# A minibinder against a PTS subunit IIA

Our target is subunit IIA of a PTS sugar transporter from Mycoplasmoides fastidiosum, or possibly one domain of it.

Target sequence: MSQQSKLFDPDMLAWSDEIKDWKTAVYKGVDLLVQQNKATPELATAIFATTDKFGPYYVFEPGLALLHAEPNSHSLTAATSTLILKDNVIFADQADKQARIIITMAAPDSNSHIDLIAEFSKVFGDQELKNQILQVQSLTEFKKLVKI

We start from this 93-residue minibinder: NEEEALEKLLEQFLEYIEDGNNDAVVFIFKVLKNIQPVFPSYLEFFKEFYELALEYFEESGDEELKELAEEAEEMEEEVEEEIEEEEEEEEEQ

The predicted pose of the binder on its target:
């Protein structure tokens, strides 16, 4: 049996058919963390500032985003939230930067930042699992797939 | 510290190479390349990373990895130029 991934927490997991724009997606992803005391609401502002500075670099390939900012005081505890949208949203008006699986990272320091990126890479480096995640049609399906 | 954490990512990359898990190699290459701008103080780390990626991609029998070799070479060259510029600035005091 494979071990459950440390990346996904069912208490910080949501599905939306209604979110159609990337800023709303960022706010929702951060709010999932805020509700569990992993971040403050200002993490969203930090993500927007990092996006203004570097573009939507966190969209690594179509369908998938790992939202993060430079390590900052708005991340209280290392954690991720997972927001799954019905359809891809376009980030920062760049058509090639689209995602529907939106993972938002709280990382108070560079060690936790890099450790979370390493965990993300381990999960999504599994191509079969990644392709299945990108095609999920419900939270029930997602939870079964990542065993949470 | 940041240097220690970055070394863990490099070790993860090398483990994927050792295991022959090319899908994971491609994915972590994309991740590291894309996060490089948020780690501007670690040019030497990224130079080492791109050198290792280039070496692996060129030696691969996989066409996708060979295509990534050009990208790894470009990134290594860009990082090396930036290192040289920093060294020149330090000498001009």

The site combines a largely helical stretch of the target, from Ser110 to Lys130, with a neighboring surface carrying Phe54, Tyr57 and Phe60. The binder meets it mainly through its first two helices. Every structure and binding effect here comes from computation, with nothing measured at the bench. We compare each variant with the working design, the best one so far.

## The two binder helices

We begin with E7D/Q12M. Binder Glu7 has no stable target contact, and Gln12 grazes target Ala118, Ser121 and Lys122. Where these mutations are made, predicted affinity is preserved. Met12 rests against target Ser121 and Lys122, and binder Lys8 gains a salt bridge to target Asp115, but without net benefit, so we keep the starting design.

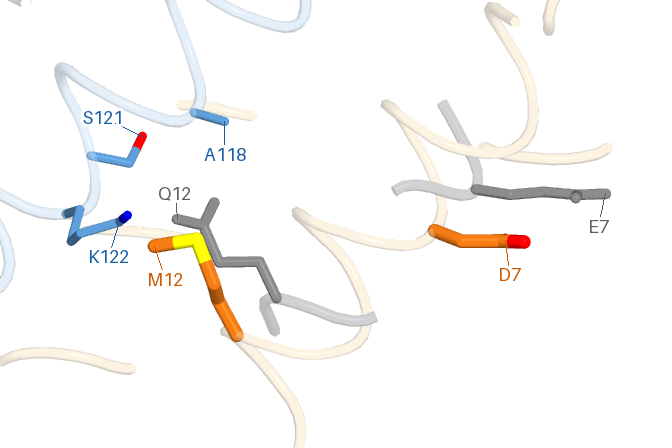
E7D/Q12M with target Ala118, Ser121 and Lys122; old side chains are gray, new ones orange and target residues blue. Only one of the repeated predictions is pictured each time, with dashes for its possible hydrogen bonds; only those that persist from model to model count as bonds in the text.

Next is F27L/I35V, in helix 2. Binder Phe27 lies against target Leu64, Phe120 and Phe124, and Ile35 against target Ile117. Here's the takeaway: predicted binding deteriorates. Leu27 touches target Phe60, Ser121 and Phe124, losing Leu64 and Phe120, while Val35 meets Ile117 and His68. The smaller side chains probably fill this hydrophobic surface less well.

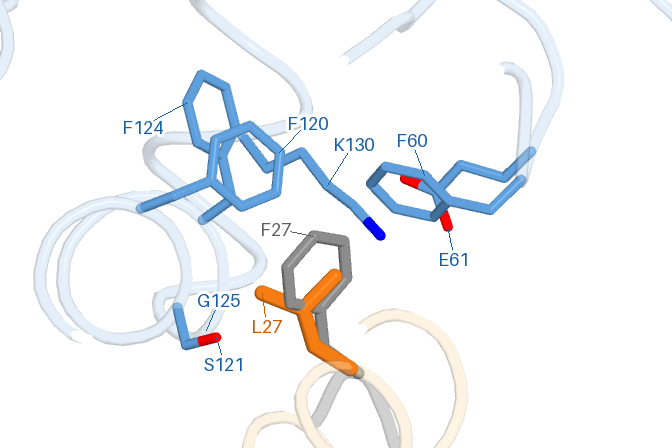
F27L with target Phe60, Phe120, Ser121 and Phe124.

In N1I/K8W, binder Asn1 starts with a backbone hydrogen bond to target Asn111, and Lys8 brushes target Asp115. The pair seems, in the prediction, to diminish affinity sharply. No reliable binding arrangement emerges. A bulky, uncharged ring may suit the acidic neighbor poorly, though we cannot separate the two mutations.

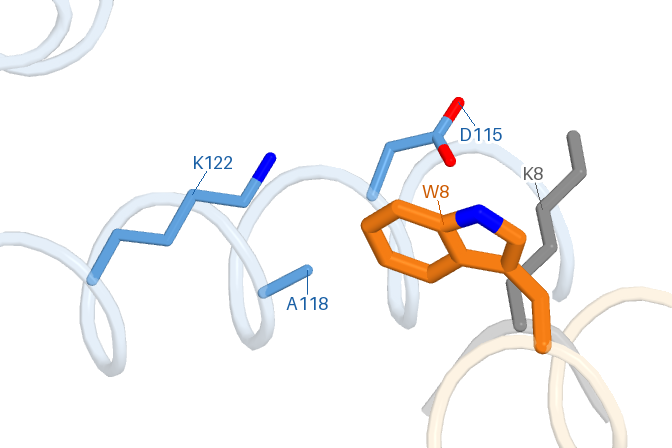
K8W with target Asp115, Ala118 and Lys122.

A5Q/F27Y changes binder Ala5, which sits against target Ile114, and Phe27 in its hydrophobic patch. Looking at this pair, the computed verdict is strongly unfavorable. The binder cannot be placed with confidence. Glutamine may crowd a close approach, or tyrosine may bury a hydroxyl without a partner.

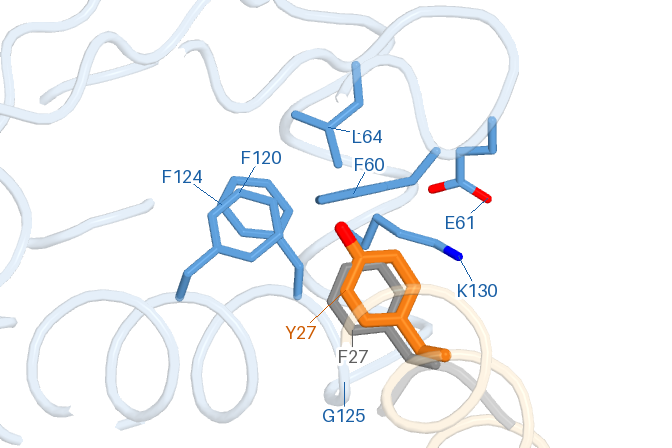
F27Y with target Leu64, Phe120 and Phe124.

Q12M/E44K revisits binder Gln12, lightly touching target Ala118, Ser121 and Lys122, and adds Glu44, in helix 3 with no lasting contact. This variant is expected to associate as readily as the working design. Met12 leans on target Ala118 and Lys122, Lys44 stays clear, and the bridge from binder Lys8 to target Asp115 reappears. Methionine apparently offers little here, and we keep neither mutation.

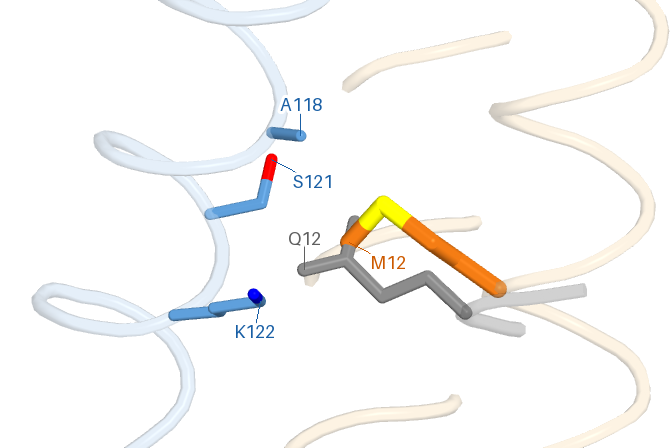
Q12M with target Ala118, Ser121 and Lys122.

## Around the target's aromatic residues

Consider V31R/P37E. Binder Val31 touches target Phe60, and Pro37 touches target Phe54. Where both are replaced, modelled affinity slips. Arg31 reaches target Phe60 and Ile117, but Glu37 lands near the like-charged target Glu70. Despite gains elsewhere, binder Leu9 loses target Ala118 and Phe27 loses target Leu64. Repulsion and charge on a greasy surface are both plausible costs.

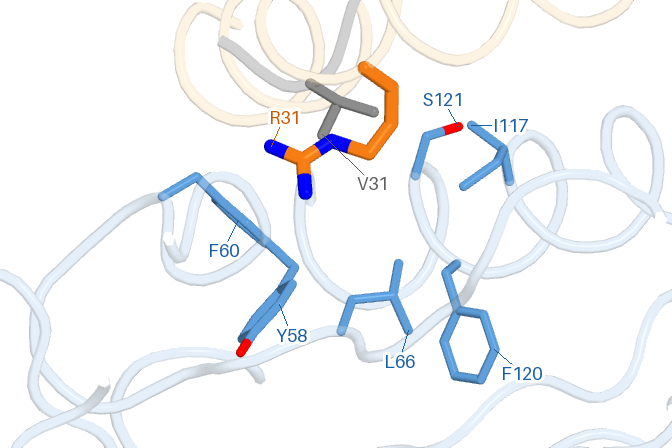
V31R with target Phe60, Ile117 and Phe120.

Q12W/F27E alters binder Gln12, with its faint contacts around target Ser121, and Phe27, against target Leu64, Phe120 and Phe124. The takeaway is that computed binding deteriorates severely. There is no dependable complex to inspect. Burying a carboxylate among hydrophobic residues is likely costly, and the tryptophan could contribute too.

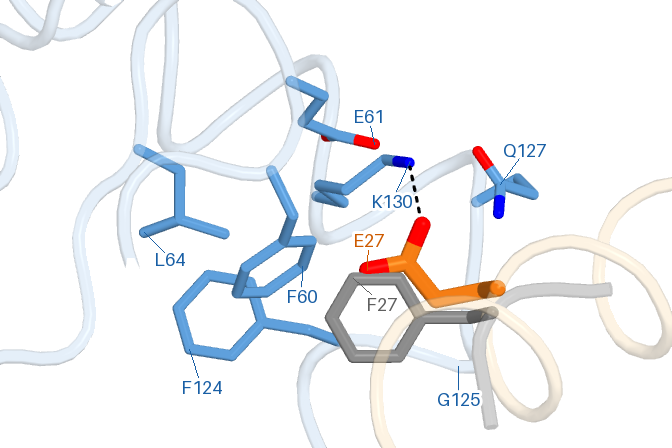
F27E with target Phe60, Leu64 and Phe124.

Now take A24I/V31A. Binder Ala24 rests on target Gly125, and Val31 on target Phe60. These mutations seem to diminish predicted affinity. Both new residues keep those partners, but binder Phe27 trades target Leu64 and Phe120 for Phe60. Shifting bulk along the helix may unseat the ring.

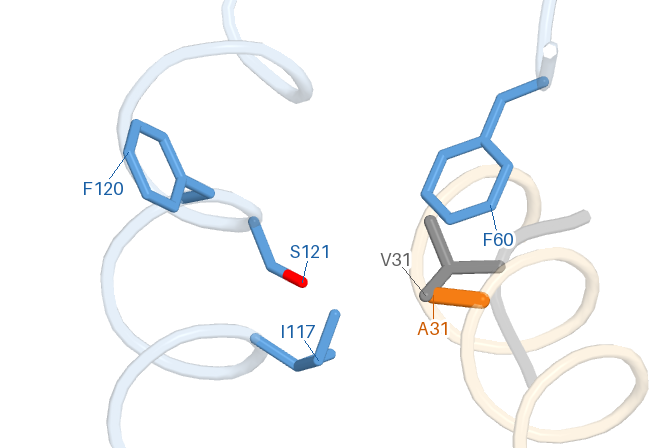
V31A with target Phe60, Ile117 and Phe120.

With N34R/F39P, we change binder Asn34, against target Phe60, and the loop residue Phe39, against target His113 and Ile114. Here the modelled verdict is neutral. The binder docks differently: Arg34 meets target Phe54 and forms a salt bridge with Glu70, while Pro39 touches Ser110, Asn111 and Ile114. New contacts may simply offset old ones, and the working design stands.

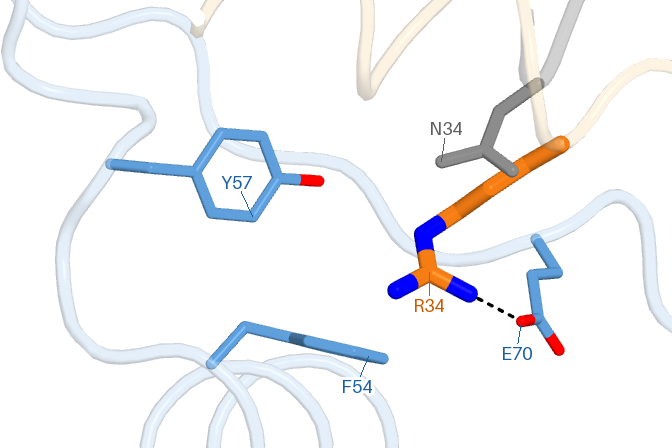
N34R with target Phe54, Tyr57 and Glu70, the previous binder superimposed on the new pose.

## Along the target helix from Ser110

In E2R/A24R, binder Glu2 starts out touching and hydrogen-bonding to target Ser110, and Ala24 lies on target Gly125. The variant is predicted to associate more readily, and it becomes the working design. Arg2 contacts target Ser110 and Asn111, with a backbone hydrogen bond to the latter. Arg24 lies along target Gly125 and Asp126 and hydrogen-bonds to the backbone of Lys122. Arginine's reach and charge plausibly suit these polar edges, though either mutation could be responsible.

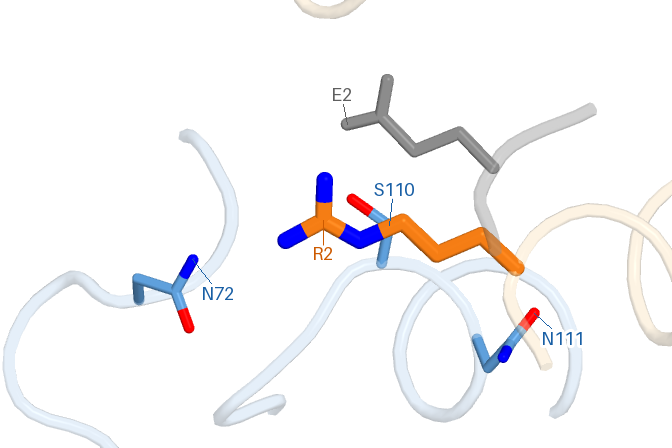
E2R with target Asn72, Ser110 and Asn111.

On that background comes L9V/Y42F. Binder Leu9 covers target Ile114 and Ala118, while the loop residue Tyr42 touches and hydrogen-bonds to target Ser110. With these mutations, predicted affinity is preserved. Val9 only skims its partners, and Phe42 gives up the hydrogen bond but touches target Ser110 and Ile114. The ring may compensate for the shorter valine. We carry neither forward.

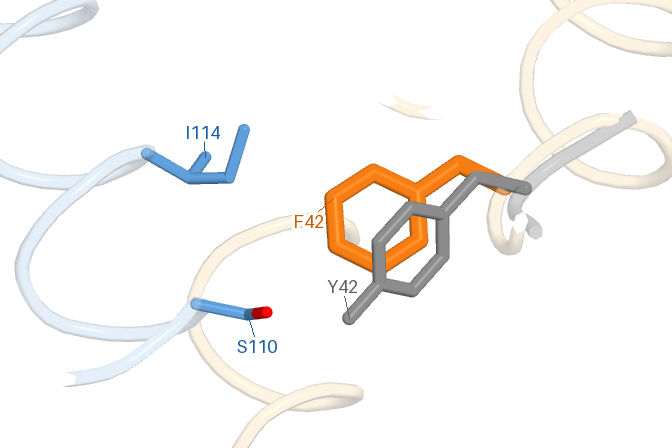
Y42F with target Ser110 and Ile114.

Next, A5S/D23G. Binder Ala5 now sits against target Asn111 and Ile114, and Asp23 just reaches target Gln127. The takeaway: modelled binding holds steady. Ser5 hydrogen-bonds to target Asn111 and Asp115, Gly23 grazes target Gly125, and binder Arg2 loses its hold on target Asn111. A small polar residue seems to fit at position 5, perhaps just exchanging one interaction for another. The working design is unchanged.

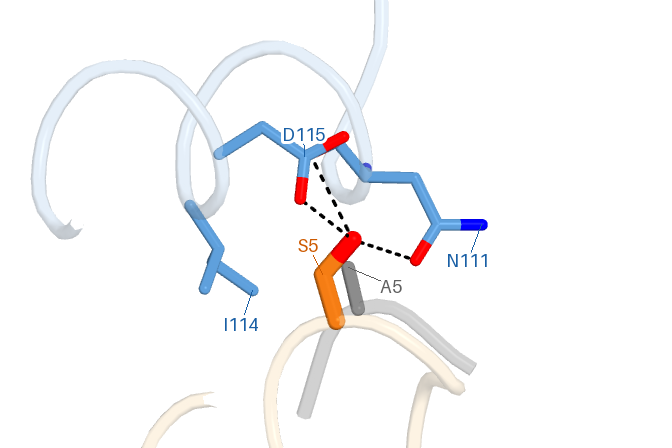
A5S with target Asn111, Ile114 and Asp115.

K8R/I28M changes binder Lys8, now salt-bridged to target Asp115, and Ile28, in faint contact with target Ser121. The pair seems to enhance computed affinity, so we carry both forward. Arg8 keeps the bridge and Met28 remains marginal, so their own contacts do not explain the gain. Elsewhere, binder Gln12, Lys30 and Ile35 pick up target Ala118, Phe60 and Tyr57 respectively, while some helix 1 and N-terminal contacts vanish. The binder may be settling slightly differently.

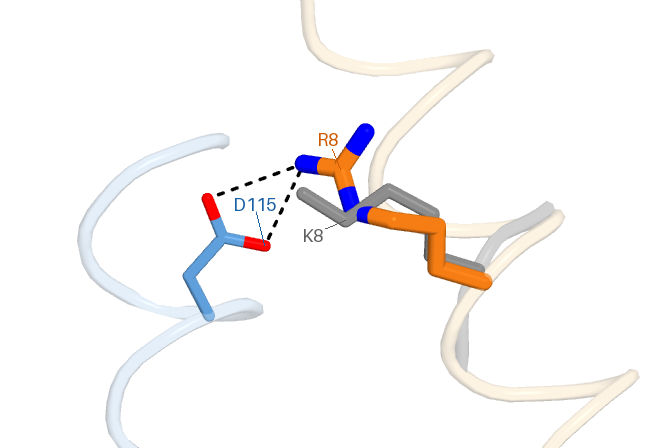
K8R with target Asp115.

## Helix 2 and the following loop

In F27S/P37F, binder Phe27 begins against target Leu64, Phe120, Ser121, Phe124 and Gly125, and Pro37 against target Phe54. Looking at this variant, the predicted verdict is heavily unfavorable. Ser27 only brushes target Phe124, Gly125 and Gln127, while Phe37 still meets Phe54. Binder Lys30 also loses target Phe60 and its salt bridge to target Glu61. Vacating the hydrophobic patch is the likeliest cause.

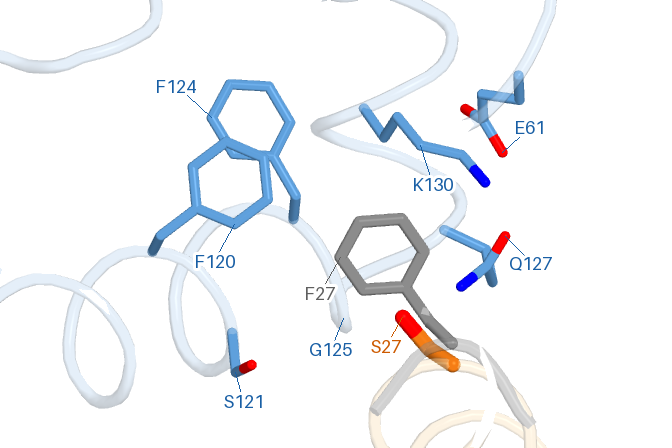
F27S with target Phe120, Phe124, Gly125 and Gln127.

N34Q/F39L replaces binder Asn34, on target Phe60, and Phe39, on target His113 and Ile117. This variant is expected to associate about as readily as the working design. Gln34 touches target Tyr57 and Phe60 and hydrogen-bonds to the backbone of Tyr57 and Val59, while Leu39 keeps only His113. Binder Phe27 loses target Leu64, and Lys30 its salt bridge. Gains and losses appear to cancel, so neither mutation is kept.

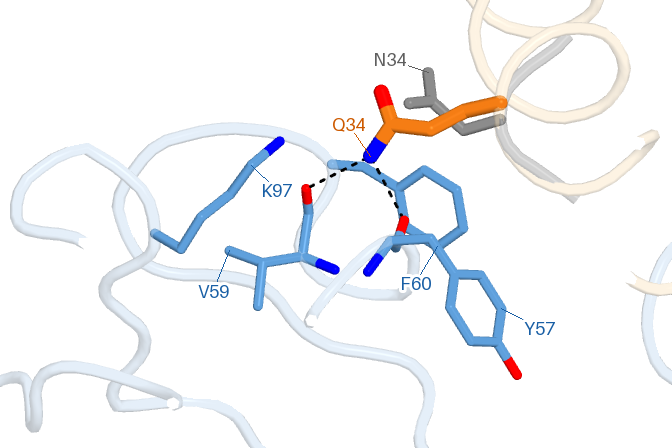
N34Q with target Tyr57, Val59 and Phe60.

## The whole interface

The best design carries E2R/K8R/A24R/I28M. It is predicted to bind far better than the start, through a confidently modelled interface.

Its sequence is: NREEALERLLEQFLEYIEDGNNDRVVFMFKVLKNIQPVFPSYLEFFKEFYELALEYFEESGDEELKELAEEAEEMEEEVEEEIEEEEEEEEEQ

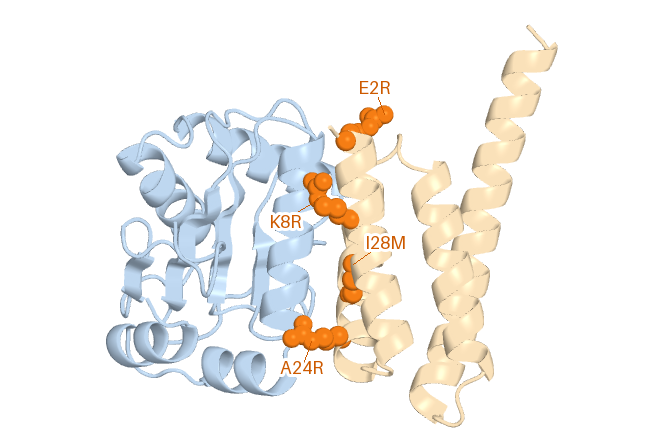
The final complex, with the target pale blue, the binder pale orange and side chains that differ from the start as orange spheres.

So what does this target want? Mutations came in pairs, so lessons about single positions are inferences. The predictions favor phenylalanine at binder position 27, against target Leu64, Phe120 and Phe124; every variant replacing it fares worse. They also favor keeping binder Val31, Ile35 and Pro37 over the hydrophobic surface of target Phe54, Tyr57, Phe60 and Ile117.

Around that core, they favor a small residue at binder position 5 beside target Ile114, a positive charge at 8 facing target Asp115, and arginines at 2 and 24 on the polar edges. Binder positions 9, 34, 39 and 42 tolerate the changes tried. The predictions argue against shrinking the core side chains or making them polar, adding bulk at 5 or 8, and placing an acid beside target Glu70.